# Reading a nanobody interface on a Streptomyces LysR regulator

The target, a LysR family transcriptional regulator from Streptomyces (possibly one domain of it): MRDGRADVSVVRLPVDQEGLEVRPLFQEPRVVMVPAEHRLAGRSSVTVTDLAGEHLLQDPDAVPEWRDVAVELRGRRRPDVPVVHQVEEKRELVAAKAGVCVLPLSTATVYTRPDVVALPVEGIGPNEVALAWTASRRSPSSTASRRPRQRL

The starting binder, a nanobody (VHH): QVQLQESGGGLVQAGGSLRLSCAASEHSPSINVVGWFRQAPGKEREFVAAIVLNINLPYYADSVKGRFTISRDNAKRTQYLQMSSLKPEDTAVYYCAAGSLYSIFSPFGRPDYWGQGTQVTVSS

Residues are numbered sequentially along each chain, not by an antibody scheme. The site on the target combines strand residues (Pro24 through Glu28, Val31, Ala118), a helical face (Leu105, Ser106, Ala108, Thr109) and loop residues (Pro29, Thr112, Pro120, Glu122). The nanobody reaches it mainly through CDR2 and CDR3.

None of these binders has been made or assayed, so every structure and outcome is a computed prediction. Each variant is compared with the baseline, meaning the best design so far.

## 1. Position 105 in CDR3

With tyrosine in place of the binder's Phe105, predicted affinity falls. The phenyl ring rests against target Pro29 and Leu105, whereas the variant cannot be docked reliably. The only addition is a hydroxyl, which may be awkward to bury against these nonpolar residues.

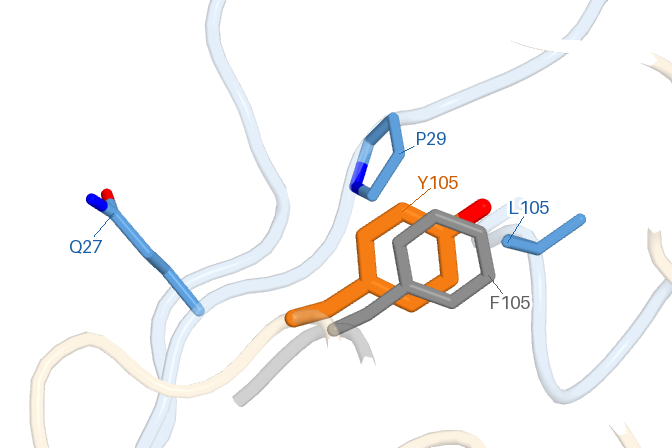
The binder's Phe105 (old side chain, gray) and tyrosine (new, orange) are shown with Gln27, Pro29 and Leu105 (target, blue). These views use one predicted model apiece and draw its polar contacts as dashes; the text goes by what most predictions agree on, which may be fewer bonds.

## 2. Position 108 in CDR3

Histidine in place of Phe108 ranks better and becomes the baseline. Phenylalanine lies along target Pro24, Leu25 and Phe26, while histidine holds no consistent contact in this model. Binder Leu101 and Tyr102, however, both pick up target Glu28. The smaller, more polar ring may let the loop settle differently, so the gain could be indirect.

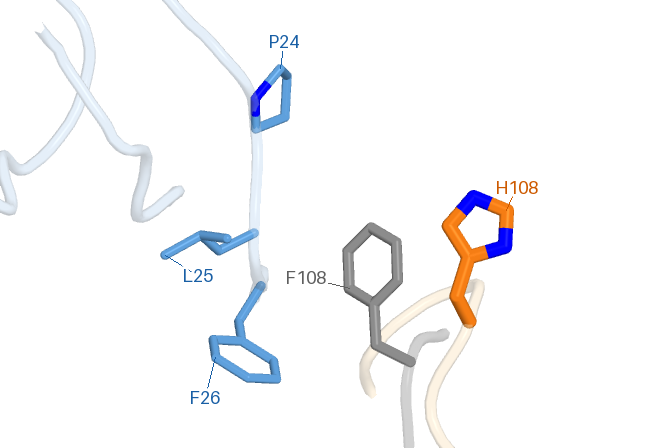
Histidine in place of Phe108, with target Pro24, Leu25 and Phe26.

## 3. Position 59 in CDR2

Leucine in place of Tyr59 makes a far poorer predicted binder. Tyrosine spans target Pro29, Leu105 and Pro120, and with leucine the binding arrangement becomes uncertain. Flat aromatic rings stack well on prolines, and a shorter, branched chain probably cannot bridge both.

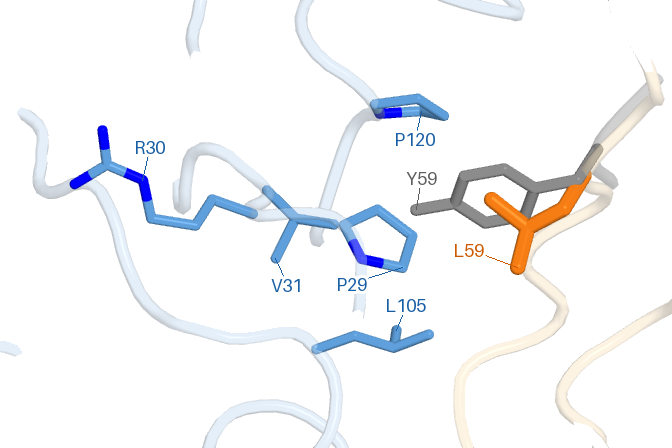
Leucine in place of Tyr59, with target Pro29, Val31, Leu105 and Pro120.

## 4. Position 59 in CDR2

Alanine in place of Tyr59 ranks far worse, and no dependable complex emerges. A lone methyl group would leave most of the space between target Pro29, Leu105 and Pro120 unfilled.

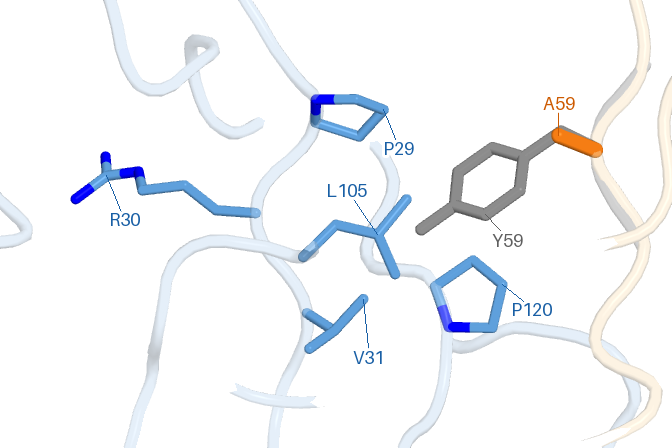
Alanine in place of Tyr59, overlaid on the baseline's pose near target Pro29, Leu105 and Pro120.

## 5. Position 54 in CDR2

Predicted affinity drops sharply with tyrosine in place of Asn54. Asparagine hydrogen-bonds to the backbone of target Thr109, but the variant finds no clear placement. The swap both removes the amide and adds a bulky ring, which may not fit so close to the helix.

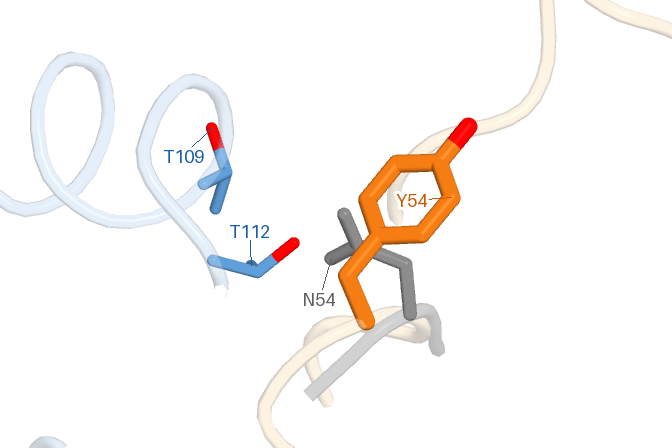
Tyrosine in place of Asn54, with target Thr109 and Thr112.

## 6. Position 57 in CDR2

Tyrosine in place of Leu57 ranks far worse. Leucine makes nonpolar contact with target Ala118 and Pro120, while the variant's position on the target is unresolved. A longer, rigid side chain plausibly crowds this spot.

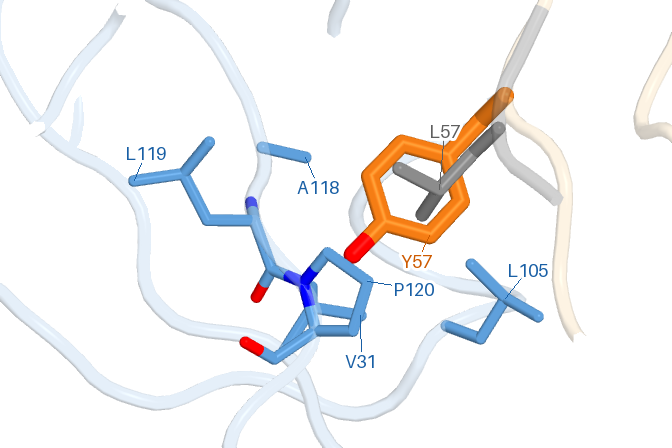
Tyrosine in place of Leu57, with target Ala118, Leu119 and Pro120.

## 7. Position 103 in CDR3

Threonine in place of Ser103 gives a poorer predicted binder. Neither residue keeps hold of the target, but binder Leu101 loses its contact with target Glu28. Threonine's branching might shift the loop, though the contacts do not establish a cause.

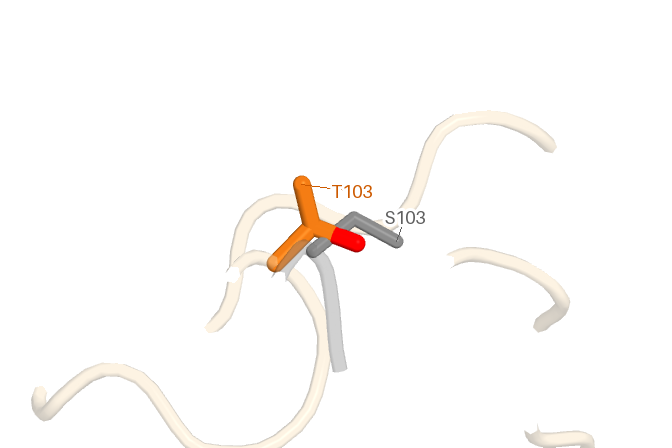
Threonine in place of Ser103, with no target residue near enough to draw.

## 8. Position 59 in CDR2

Arginine in place of Tyr59 sends predicted affinity steeply down and leaves the docking in doubt. Arginine has the reach, but it offers a flexible, charged chain where tyrosine presents a ring to target Pro29, Leu105 and Pro120. That is probably a poor trade on a nonpolar surface.

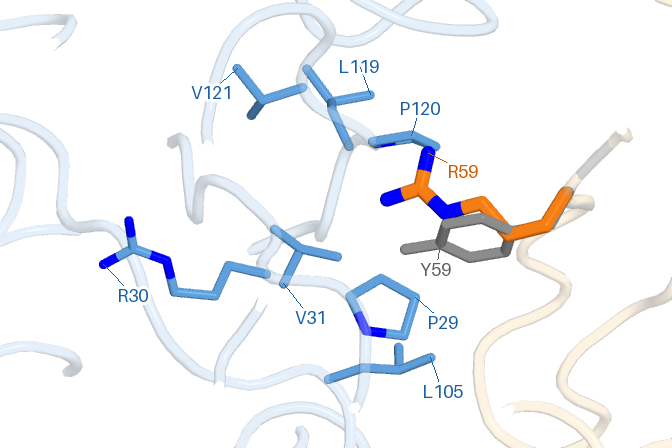
Arginine in place of Tyr59, overlaid on the baseline's pose near target Pro29, Leu105 and Pro120.

## 9. Position 57 in CDR2

With asparagine in place of Leu57, the design ranks far worse and has no convincing bound arrangement. Asparagine is close to leucine in size, but its amide is ill suited to target Ala118 and Pro120. Taken with the tyrosine variant, this suggests that both shape and nonpolar character matter.

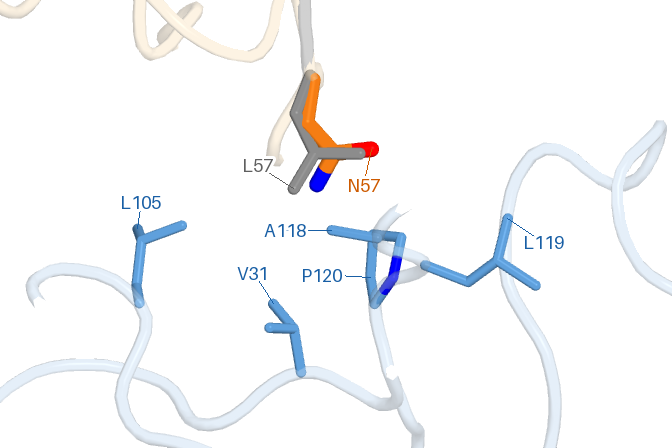
Asparagine in place of Leu57, overlaid on the baseline's pose near target Ala118, Leu119 and Pro120.

## 10. Position 102 in CDR3

Arginine in place of Tyr102 ranks about the same, so tyrosine stays. Tyrosine meets target Phe26 and Glu28, while arginine keeps only Phe26 and forms no salt bridge with the glutamate. Binder Leu101 also lets go of Glu28, so those contacts alone seem not to decide the ranking.

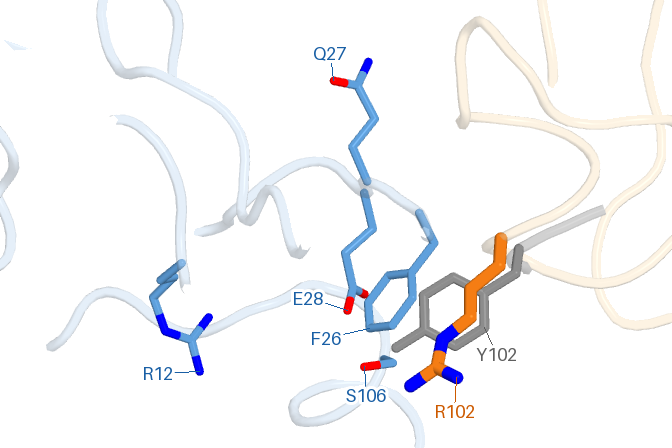
Arginine in place of Tyr102, with target Phe26, Glu28 and Ser106.

## 11. Position 109 in CDR3

Predicted affinity rises with leucine in place of the binder's Gly109, and the swap joins His108 in the baseline. Glycine has no lasting target contact, whereas leucine grazes target Leu25 and Phe26. That adds a little nonpolar contact, and replacing a flexible glycine may also steady the loop.

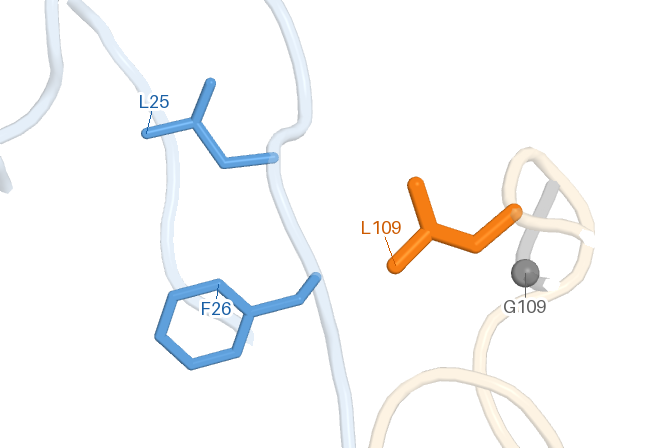
Leucine in place of Gly109, with target Leu25 and Phe26.

## 12. Position 54 in CDR2

Serine in place of Asn54 leaves predicted affinity essentially unchanged, and asparagine is retained. The hydrogen bond to the backbone of target Thr109 gives way to a faint touch on that residue. The bond therefore looks dispensable, which points to bulk as tyrosine's likelier problem here.

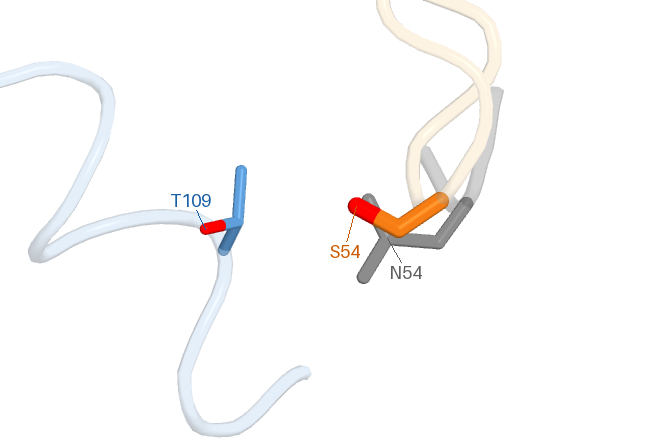
Serine in place of Asn54, with target Thr109.

## 13. Position 105 in CDR3

Lysine in place of Phe105 is a far poorer predicted binder, with no trustworthy placement. In the current baseline, phenylalanine's backbone hydrogen-bonds to target Gln27 while its ring covers target Pro29 and Leu105. Burying a charge there would likely be costly.

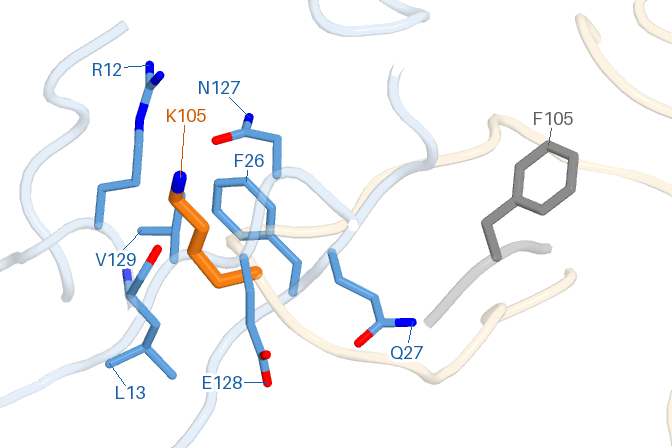
Lysine in place of Phe105, overlaid on the baseline's pose near target Arg12, Phe26 and Gln27.

## 14. Position 59 in CDR2

Arginine in place of Tyr59, now in the baseline carrying Leu109, again ranks far worse. The docking is once more uncertain, so the CDR3 swap apparently cannot compensate for losing the ring against target Pro29, Leu105 and Pro120.

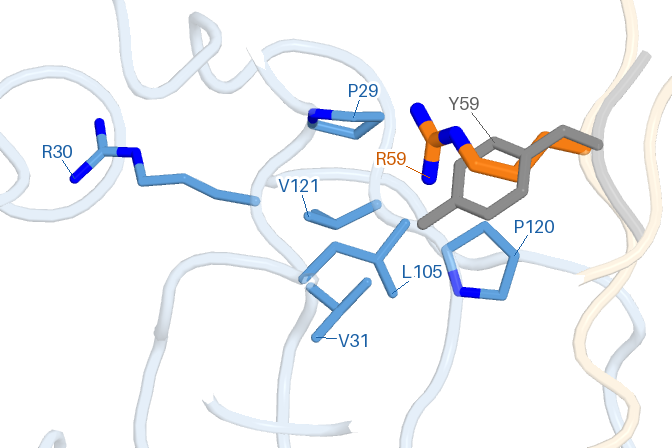
Arginine in place of Tyr59, with target Pro29, Val31, Leu105 and Pro120.

## 15. Position 59 in CDR2

Predicted affinity falls a long way with serine in place of Tyr59, and the model reaches no reliable complex. Serine keeps a hydroxyl but is too short to span target Pro29, Leu105 and Pro120. All the replacements tried here share the loss of the ring, making that the likely cause.

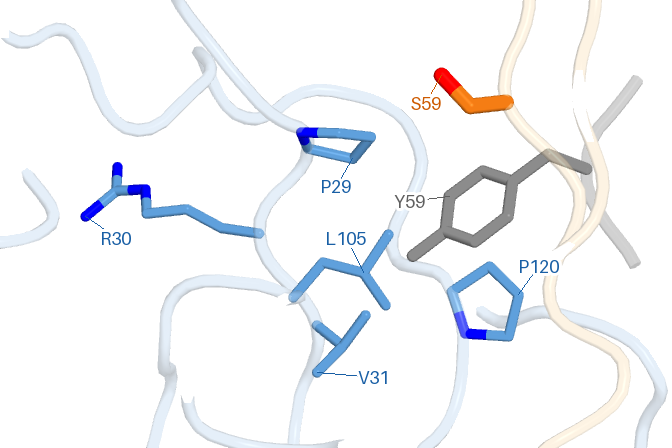
Serine in place of Tyr59, with target Pro29, Leu105 and Pro120.

## 16. Position 105 in CDR3

Methionine in place of Phe105 ranks far worse, without a well-defined binding mode. Although hydrophobic and fairly large, it lacks the rigid face that phenylalanine sets against target Pro29 and Leu105. Hydrophobicity alone appears insufficient.

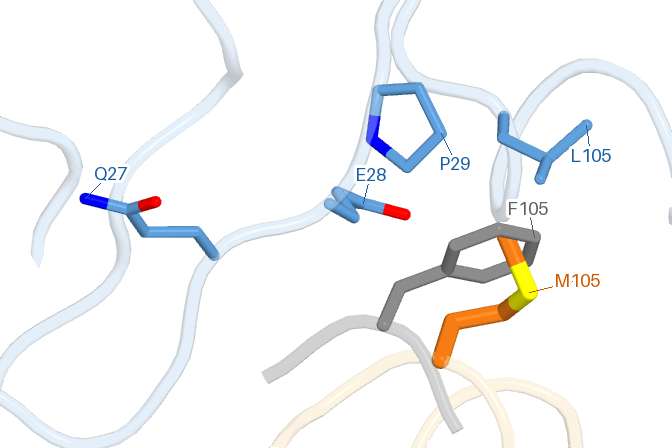
Methionine in place of Phe105, with target Gln27, Pro29 and Leu105.

## 17. Position 105 in CDR3

Serine in place of Phe105 yields a much poorer predicted binder that cannot be placed with confidence. Its backbone could in principle still bond to target Gln27, but its side chain cannot cover target Pro29 and Leu105. Tyrosine, the only aromatic replacement, cost the least, albeit against an earlier baseline.

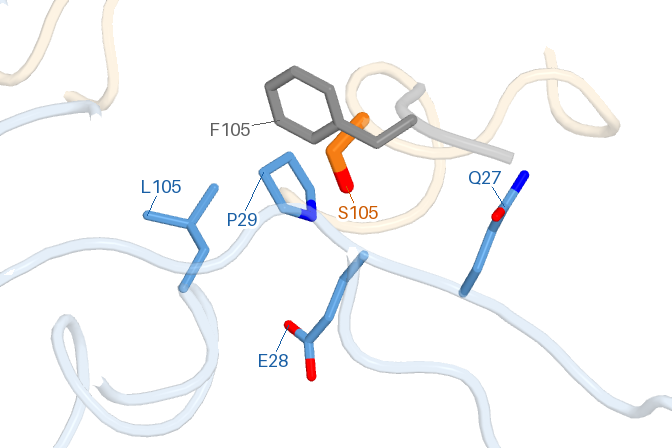
Serine in place of Phe105, with target Gln27, Pro29 and Leu105.

## 18. Position 58 in CDR2

Phenylalanine in place of Pro58 ranks better and is carried forward. Both residues only brush target Pro120, so the contacts do not explain the gain. Removing proline's backbone constraint might help the neighboring binder residues Leu57 and Tyr59 settle.

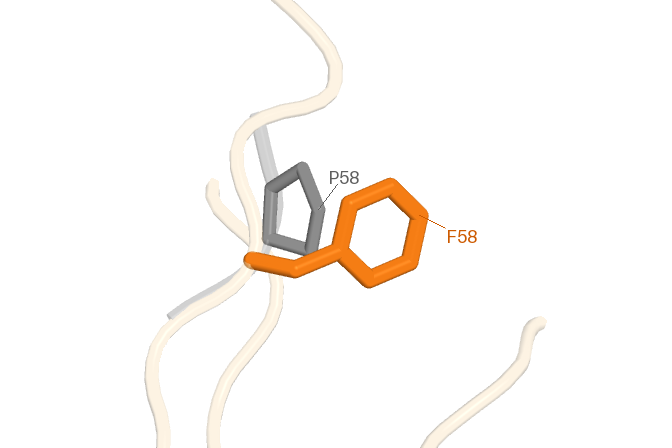
Phenylalanine in place of Pro58, with no target residue near enough to draw.

## What this target wants from a binder

The best design carries Phe58, His108 and Leu109: QVQLQESGGGLVQAGGSLRLSCAASEHSPSINVVGWFRQAPGKEREFVAAIVLNINLFYYADSVKGRFTISRDNAKRTQYLQMSSLKPEDTAVYYCAAGSLYSIFSPHLRPDYWGQGTQVTVSS

It ranks far better than the start, with moderate confidence in its predicted interface. In this model His108 does lie along target Pro24, Leu25 and Phe26, and it hydrogen-bonds to the Leu25 backbone, which was not evident when it was introduced.

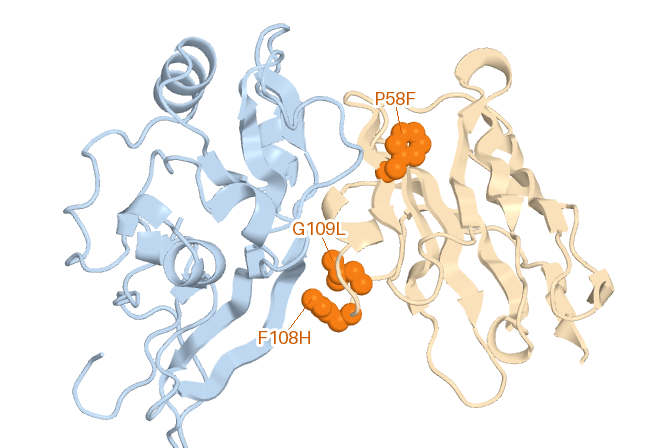
The whole final complex, with the target pale blue, the binder pale orange and side chains that differ from the start as orange spheres.

The predictions favor an aromatic core, with binder Tyr59 and Phe105 both covering target Pro29 and Leu105. Beside it, they favor a compact nonpolar leucine at binder position 57, facing target Ala118 and Pro120, and a small polar residue at 54, facing target Thr109. Binder position 102 accepts tyrosine or arginine.

Binder Val52, Ile55 and Leu101 also contact the target helix, Ser106 and Pro107 follow the target strand, and Lys65 forms a salt bridge with target Glu122. None of these is varied, so their importance is untested.

The predicted gains come from around the core: histidine at binder position 108, leucine at 109 and phenylalanine at 58. The predictions argue against removing the ring at 59 or 105, adding a hydroxyl at 105, putting a bulky or polar residue at 57, placing a large ring at 54, and using threonine at 103.